Student: The target is a Cupin 2 conserved barrel domain-containing protein, or possibly one domain of it. Its site is a patch of strands and neighbouring loops, and the binder is a nanobody.

Here is the target: MTMISKDRDVAFHRKGWGYEKLMANSELYCGKLLVVETGLRCSIHFHKLKDETFYIQDGCIIMRVWEDDSHGWPTGPMVFLEEFPNIEHGSEFLMEKGDRLVIPPNTPHQFIGVDAQSTIIEISTQHFEDDSYRIQKGD

And here is the starting nanobody: DVQLQASGGGSVQAGGSLRLSCVASQNTEDMVFIGWYRQVPGSQRERVALIWGNNIAYAGSVEGRFTISRDNAKNSIYLQMNNLKPEDSAVYYCRALLDGDYWGQGTQVTVSS

A model of the two together, with the target as the first chain:
């Protein structure tokens, strides 16, 4: 059955760095709105299944990405830095309104808010709660 | 707590140059990012130049004319502003992110025709 979902009924998750709204999550795709506050950051994490694109709708962020996975990344919900000897070699991109970046599976990443409030649209394959593998805590 | 002290503003004719300085109370290499913003009365602050890690970015309107640099021994960053235009007139602010978001006091830049 097709029906309208009101904003109050959209899944809302407050985070230390801001908040996210889960606009859609089906077997085919997922869409999230991410609002990140200035100077705050999400965890360094990766997904084994999710293939995602971050699109900057407003504001500015720094996106950190680690693409060298020749040694594999540890699995589990809590991973300590001593298990990632290459964590210091990430690439850092300044992303402004209109920019986008594809993050394939098994690619650790972290966004950091630069402007007052930055709005990111996440377009991805289906989201699963147990598909997020944290390497380092964020805010 | 980070203290940021900006200086070097002033009046200059179009085509001229100015160099802004910002002295931080801590090592600038420890900052998540540090850089320069500017504001014209009635407008939002505009990002002019930013350093994060070993990366530098400029606003499109100043690229090729402005150069941000860092002197770690003096805990300082600089903004060399060349070929100044009247639209560069603004209050310029130094900003840094570390354990919080810190702003210096502004320094006025006025470019006359």
């Amino acid at each position: 059955m097709t029906m309208i979902s009101k904003d109050r009924d959209v899944a809302f998750h407050r985070k230390g760095w801001g908040y996210e709204k889960l606009m859609a999550n089906s077997e085919l795709y997922c869409g999230k709105l991410l609002v990140v506050e200035t100077g705050l950051r999400c965890s360094i994490h990766f997904h084994k299944l999710k293939d995602e694109t971050f699109y900057i709708q407003d504001g500015c962020i720094i996106m950190r990405v680690w693409e060298d996975d020749s040694h594999g990344w540890p699995t589990g919900p809590m991973v300590f830095l001593e298990e990632f000897p290459n964590i210091e070699h990430g690439s850092e991109f300044l992303m402004e309104k209109g920019d986008r970046l594809v993050i394939p599976p098994n690619t650790p990443h972290q966004f950091i808010g630069v402007d007052a409030q930055s709005t990111i649209i996440e377009i991805s394959t289906q989201h699963f709660e147990d598909d997020s593998y944290r390497i380092q805590k964020g805010d | 707590d980070v203290q940021l002290q900006a200086s070097g503003g002033g009046s200059v004719q179009a085509g001229g140059s100015l160099r802004l300085s910002c002295v931080a109370s801590q090592n600038t290499e420890d900052m998540v990012f540090i850089g320069w913003y500017r504001q014209v009365p009635g407008s939002q602050r505009e990002r002019v130049a930013l350093i994060w890690g070993n990366n530098i970015a400029y606003a499109g309107s100043v690229e090729g004319r402005f150069t941000i640099s860092r002197d770690n021994a003096k805990n300082s960053i600089y903004l060399q502003m060349n070929n100044l235009k009247p639209e560069d007139s603004a209050v310029y602010y130094c900003r840094a992110l570390l354990d919080g978001d810190y702003w210096g006091q502004g320094t006025q830049v006025t470019v006359s025709s």

What does the site offer?

Tutor: The target's strands present hydrophobic Ile62, Leu94 and Ile112 alongside charged Arg64, Glu92 and Glu96. Its loops contribute Thr38, Gly39, Arg41 and the stretch from Val114 to Ala116. Numbering is sequential along each chain and follows no antibody scheme. All structures and outcomes here are computed rather than measured.

Student: In the binder's CDR3, Arg95 hydrogen-bonds to target Thr38 and the backbone of Val114. Does R95M favour or disfavour binding?

Tutor: It strongly disfavours predicted binding, so the starting design remains the current lead. No reliable bound arrangement emerges. Methionine is long but lacks arginine's hydrogen-bond donors, which probably help locate the binder against the target's loops.

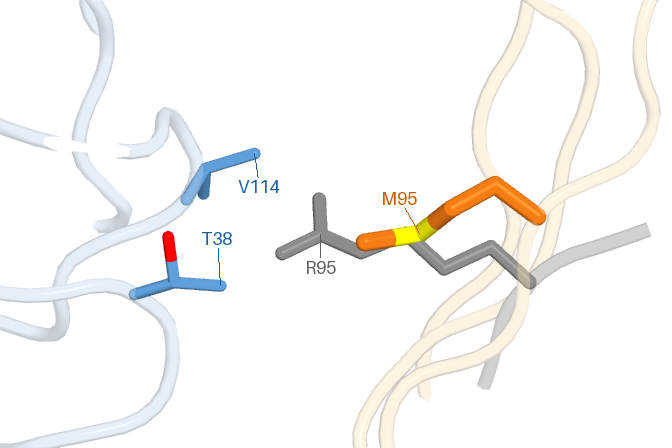
R95M is shown with target Thr38 and Val114, with the old side chain gray, the new one orange and target residues blue. Each close-up shows one of several predicted models, with close polar atoms joined by dashes; the text follows the consensus of the predictions, so the two can differ.

Student: Binder Phe33, in CDR1, rests against target Ile62 and Val114. Give me a call on F33M: keep, cut, or indifferent?

Tutor: Cut; predicted binding worsens. The binder's placement becomes uncertain. A flexible chain may cover this hydrophobic patch less well than a flat, rigid ring.

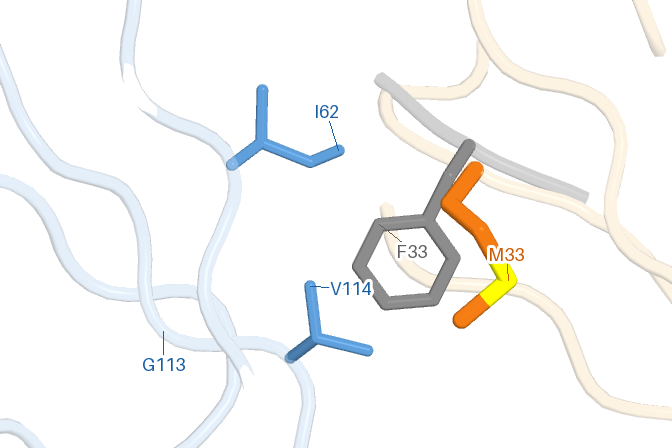
F33M is shown with target Ile62, Gly113 and Val114.

Student: Binder Leu50, in CDR2, only grazes target Leu94 and Val114. Relative to the current lead, would L50I be expected to raise or lower binding?

Tutor: Neither; it would likely leave binding unchanged, and leucine stays. Isoleucine makes the same light contacts, plausibly because its size and hydrophobicity are similar. The backbone of binder Leu98 gains a hydrogen bond to target Arg41, without evident benefit.

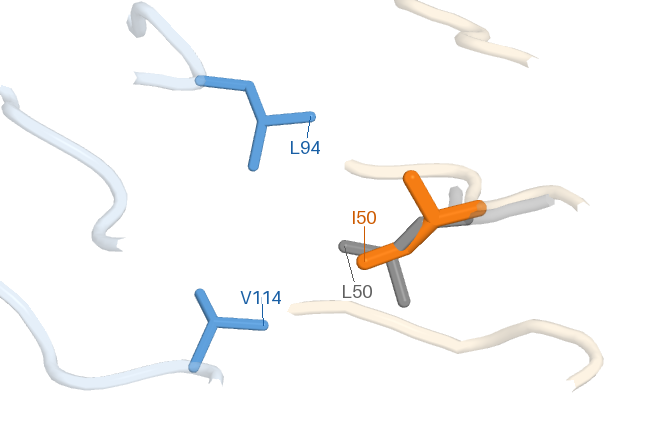
L50I is shown with target Leu94 and Val114.

Student: Back to binder Arg95 and its bonds to target Thr38 and Val114. Does R95K tend to improve or spoil binding?

Tutor: It is predicted to spoil it badly, so arginine stays. The binder finds no convincing position. Since lysine preserves the positive charge, I infer that arginine's reach and broad hydrogen-bonding group are what matter.

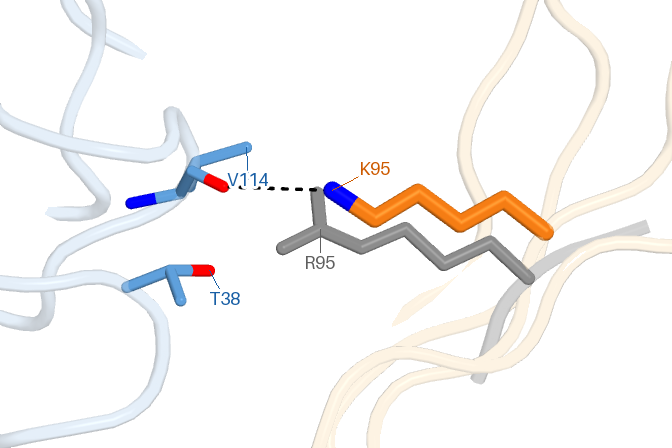
R95K is shown with target Thr38 and Val114.

Student: Gly53, in the binder's CDR2, has no consistent contact with the target. Comment on whether G53S favours or disfavours binding.

Tutor: It favours predicted binding and joins the current lead. Ser53 hydrogen-bonds to target Glu92, and the backbone of binder Leu98 bonds to target Arg41. Offering a small hydroxyl to the nearby acid may be what helps in this setting.

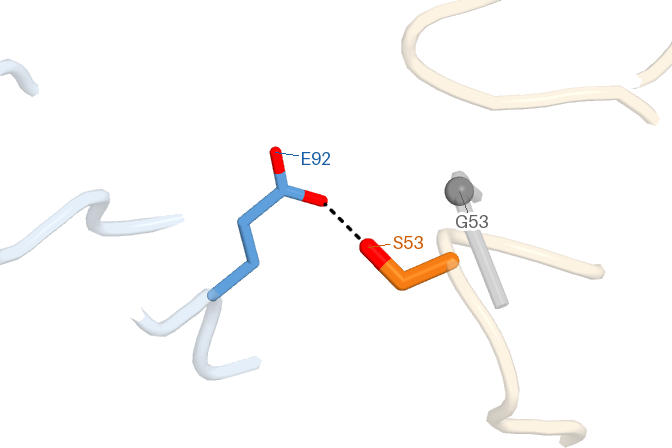
G53S is shown with target Glu92.

Student: Binder Leu97, in CDR3, lies against target Gly39. Is L97N a keep, a cut, or indifferent?

Tutor: Keep; modelled binding improves. Asn97 only brushes target Thr38 and Gly39, but contacts shift elsewhere. Binder Phe33 trades target Ile62 for Thr38, and framework Arg47 settles against target Leu94 and Glu96. Hydrogen bonds disappear between binder Trp52 and the target's Glu92 backbone, and between binder Arg95 and target Thr38. A polar residue may suit this loop, though such mixed changes don't clearly explain the gain.

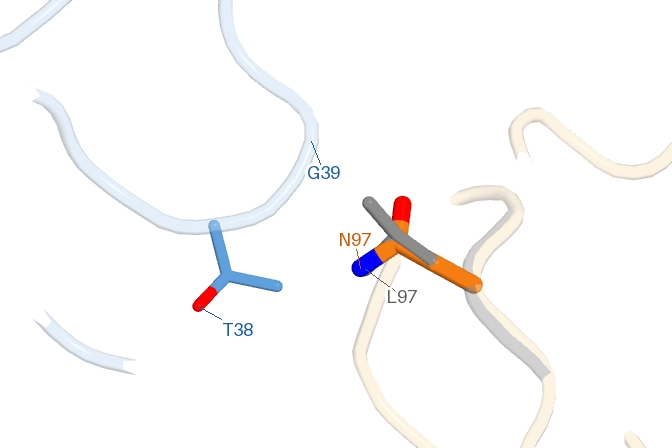
L97N is shown with target Thr38 and Gly39, with the old binder laid onto the new pose.

Student: Binder Val32, in CDR1, now sits at the fringe of target Gly39, Arg41 and Ile112. Would V32A be expected to raise or lower binding?

Tutor: Lower it, most likely, and by a lot, so valine stays. Ala32 retains only a faint contact with target Arg41. Binder Arg95 regains its bond to target Thr38, but binder Phe33 and Arg47 lose their packing against target Thr38 and Leu94, respectively. Valine's bulk probably supports the surrounding interface more than its light contacts suggest.

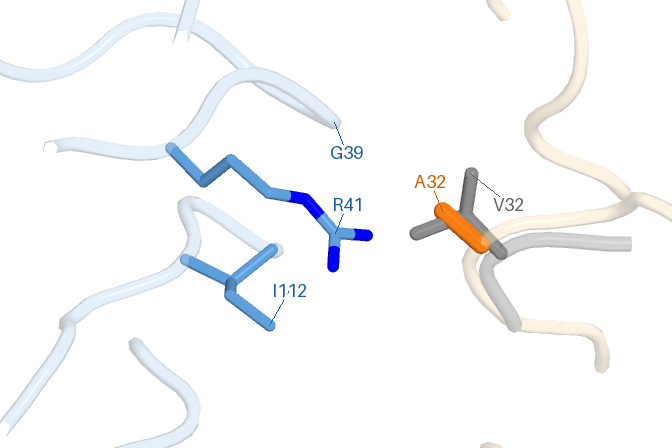
V32A is shown with target Gly39, Arg41 and Ile112.

Student: In the current lead, binder Phe33 leans on target Thr38 and Val114. Does F33Y tend to improve or spoil binding?

Tutor: It is predicted to improve it, and the mutation is carried forward. Tyr33 packs against target Ile62 and Val114 and hydrogen-bonds to the Gly113 backbone. Binder Val32 meets target Ile112, while binder Tyr37 and Ser53 bond to the target's Val114 backbone and Glu92, respectively. Binder Arg47 and Leu50 give up some packing. Tyrosine probably works by keeping the ring while adding a polar anchor.

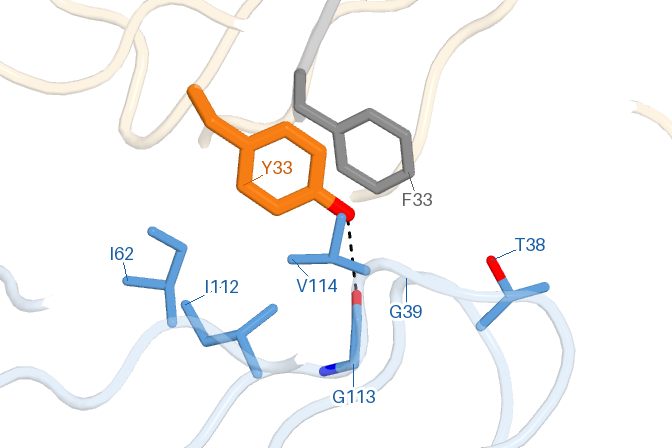
F33Y is shown with target Thr38, Gly39, Ile62, Ile112, Gly113 and Val114.

Student: Binder Leu98, in CDR3, bonds through its backbone to target Arg41. Does L98F favour or disfavour binding?

Tutor: It does neither in the predictions, so leucine stays. Phe98 makes the same backbone bond, which suggests the side chain matters little. Binder Tyr37 loses its bond to target Val114, and binder Arg47 its salt bridge to target Glu96, at no apparent cost.

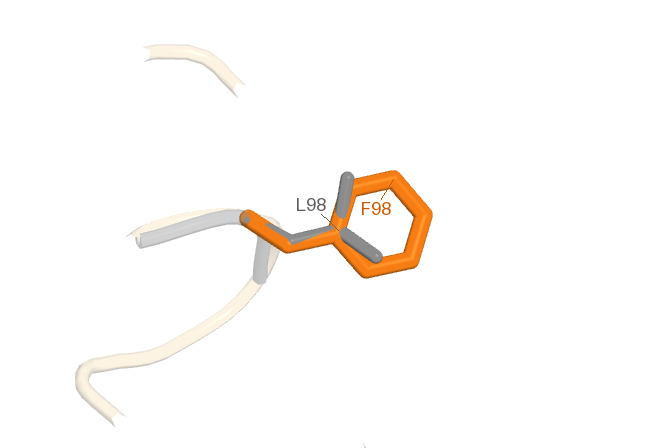
L98F is shown with no target residue close enough to be drawn.

Student: The next step is L50W, at the binder leucine that skims target Leu94 and Val114. Keep, cut, or indifferent?

Tutor: Cut; computed binding worsens sharply. There is no trustworthy complex to inspect. Since isoleucine is tolerated here, the likely trouble is that tryptophan's double ring needs more room than this position offers.

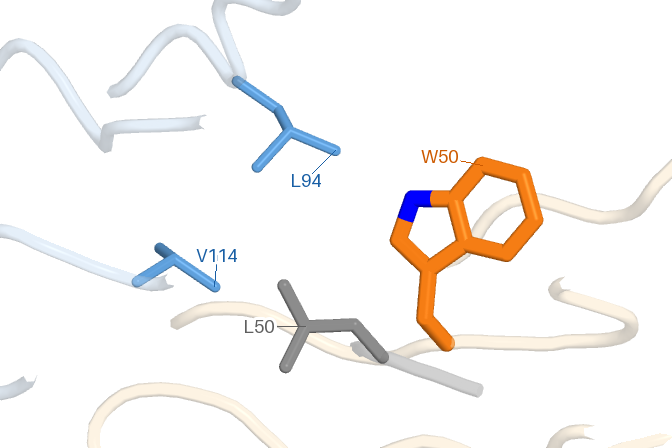
L50W is shown with target Leu94 and Val114.

Student: Binder Tyr33 covers target Ile62 and Val114 and bonds to the Gly113 backbone. Would Y33W be expected to raise or lower binding?

Tutor: Lower it greatly, most likely, so tyrosine stays. Trp33 still engages target Gly113 and Val114, but no longer packs against Ile62. Binder Val32 loses its packing against target Ile112, and binder Tyr37 and Ser53 lose their hydrogen bonds. New bonds from binder Trp52 and Asn55 to target Glu92 don't compensate, nor does closer packing by binder Leu50. The larger ring seems to disturb its neighbours' fit.

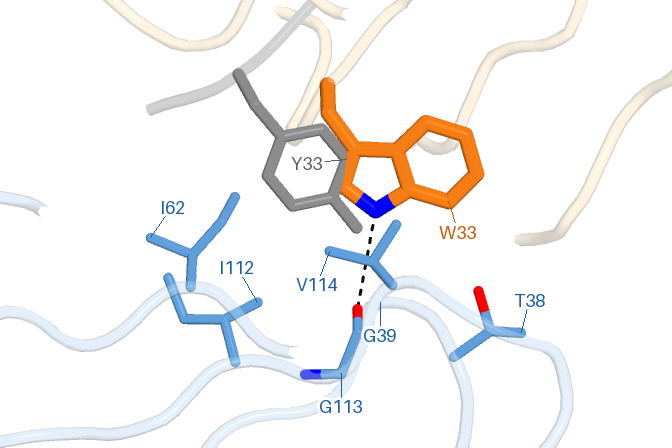
Y33W is shown with target Thr38, Gly39, Ile62, Ile112, Gly113 and Val114.

Student: Now V32I/N55K/A57S. Binder Val32 rests on target Arg64 and Ile112. In CDR2, Asn55 has no lasting contact, and Ala57 just reaches target Leu94. Does the combination improve or spoil binding?

Tutor: It is expected to improve it, and all three mutations enter the current lead. Ile32 keeps valine's partners, Lys55 lightly touches target Glu92, and Ser57 grazes target Leu94 and Glu96. Fuller hydrophobic packing, a positive charge near an acid, or the added hydroxyl could each help, but none can be credited alone.

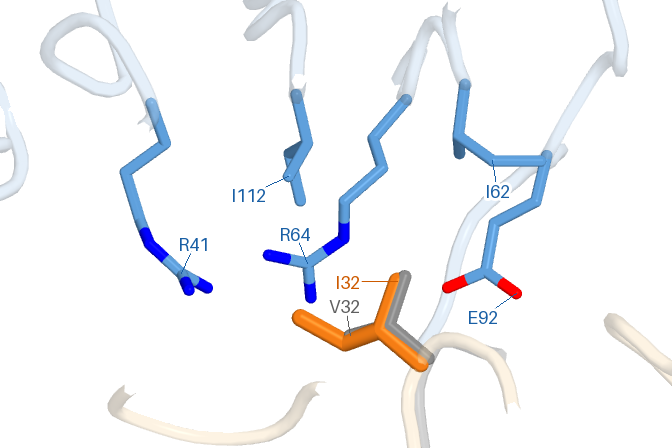
V32I is shown with target Arg41, Ile62, Arg64, Glu92 and Ile112.

Student: Given binder Ser57's slight contact with target Leu94 and Glu96, comment on whether S57P favours or disfavours binding.

Tutor: It heavily disfavours predicted binding and is dropped. Pro57 packs against target Leu94, and the backbone of binder Gly100 bonds to target Arg41. Binder Trp52 gains contact with target Phe93 but loses its bond to the Glu92 backbone. Proline restricts the backbone and lacks an amide hydrogen, so it may distort CDR2 despite the added contacts.

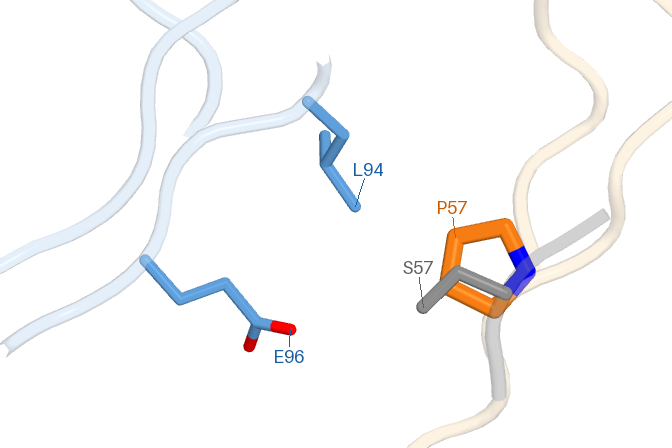
S57P is shown with target Leu94 and Glu96.

Student: Binder Ser53 now only brushes target Glu92. What is your call on S53Y: keep, cut, or indifferent?

Tutor: Cut; predicted binding worsens. Tyr53 lies against target Glu92 and hydrogen-bonds to target Arg64, while binder Ile32 loses its packing against that arginine. The new bond may come at the expense of a more useful contact.

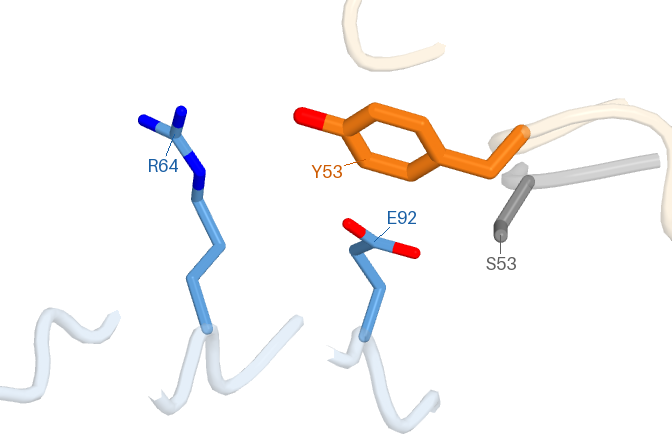
S53Y is shown with target Arg64 and Glu92.

Student: S53G returns that same serine, at the edge of target Glu92, to glycine. Would it be expected to raise or lower binding?

Tutor: Neither; binding would likely be unchanged, and serine stays. Gly53 also grazes target Glu92. Serine's earlier hydrogen bond is absent from the current lead, which may explain why its advantage has faded. A mutation's value can depend on its surroundings.

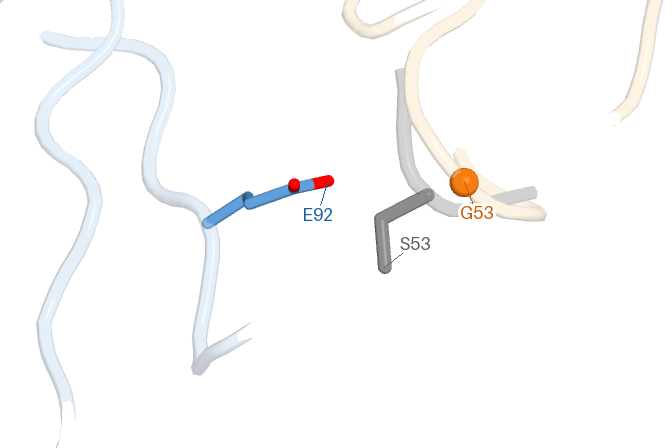
S53G is shown with target Glu92.

Student: Y33E replaces the binder ring that contacts target Ile62, Val114 and the Gly113 backbone. Does it tend to improve or spoil binding?

Tutor: It is predicted to spoil it, so tyrosine remains. Glu33 holds on to target Ile62 but loses Val114 and Gly113, and binder Tyr37 loses its bond to target Val114. Binder Ile32 and Leu50 gain packing against target Ile62 and Leu94, respectively. A charged, flexible chain is probably a poor substitute for a ring on this hydrophobic patch.

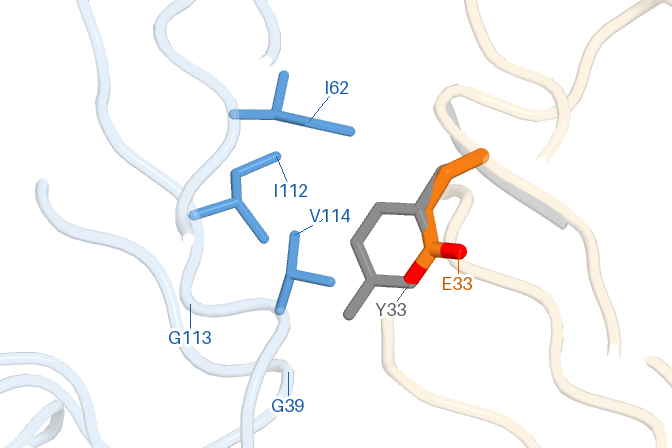
Y33E is shown with target Gly39, Ile62, Ile112, Gly113 and Val114.

Student: Does S53R, at the binder serine lightly touching target Glu92, favour or disfavour binding?

Tutor: It does neither, as modelled, and is not kept. Arg53 packs against target Glu92, forms a salt bridge with it, and bonds to the target's Gly90 backbone. The cost of stripping water from a long, charged chain and holding it still may cancel those gains.

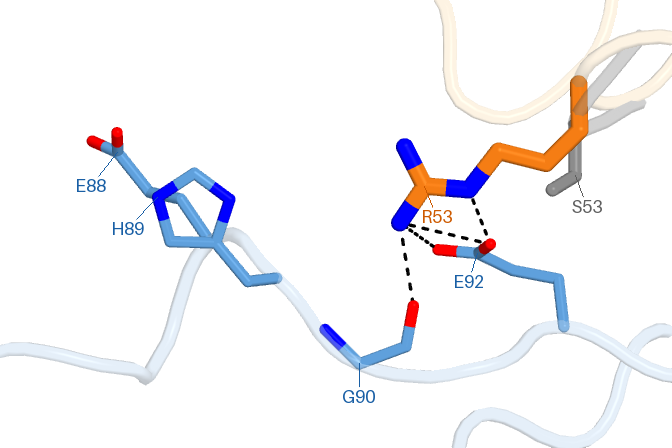
S53R is shown with target Glu88, His89, Gly90 and Glu92.

Student: Which design comes out best overall?

Tutor: The one carrying V32I/F33Y/G53S/N55K/A57S/L97N. It is predicted to bind far better than the start, and its interface is modelled with confidence.

Its sequence is: DVQLQASGGGSVQAGGSLRLSCVASQNTEDMIYIGWYRQVPGSQRERVALIWSNKISYAGSVEGRFTISRDNAKNSIYLQMNNLKPEDSAVYYCRANLDGDYWGQGTQVTVSS

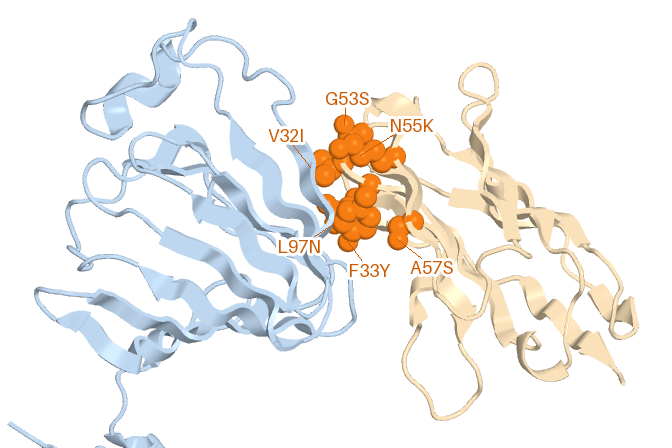
The whole final complex is shown with the target pale blue, the binder pale orange and side chains that differ from the start as orange spheres.

Student: So what does this target want from a binder?

Tutor: The predictions favour hydrophobic packing combined with hydrogen bonds to the target's backbone. Binder Tyr33 supplies both, covering target Ile62 and Val114 while bonding to Gly113. Beside it, position 32 suits a branched hydrophobic residue against target Arg64 and Ile112. In CDR3, they favour Arg95 for target Thr38 and Val114, and polar Asn97, which in the final model bonds to target Arg41 and the Gly39 backbone.

Binder Trp52 covers target Ile62, Glu92 and Leu94. In the framework, Arg47 forms salt bridges with target Glu96 and Asp115, and Tyr37 bonds to the target's Val114 backbone. These three are never varied, so their importance is inferred from contacts alone.

On the binder, position 53 ultimately tolerates serine, glycine or arginine, and 98 accepts leucine or phenylalanine. The predictions argue against methionine or lysine at 95, alanine at 32, methionine, glutamate or tryptophan at 33, tryptophan at 50, tyrosine at 53 and proline at 57. Above all, they favour side chains that fit without displacing their neighbours' contacts.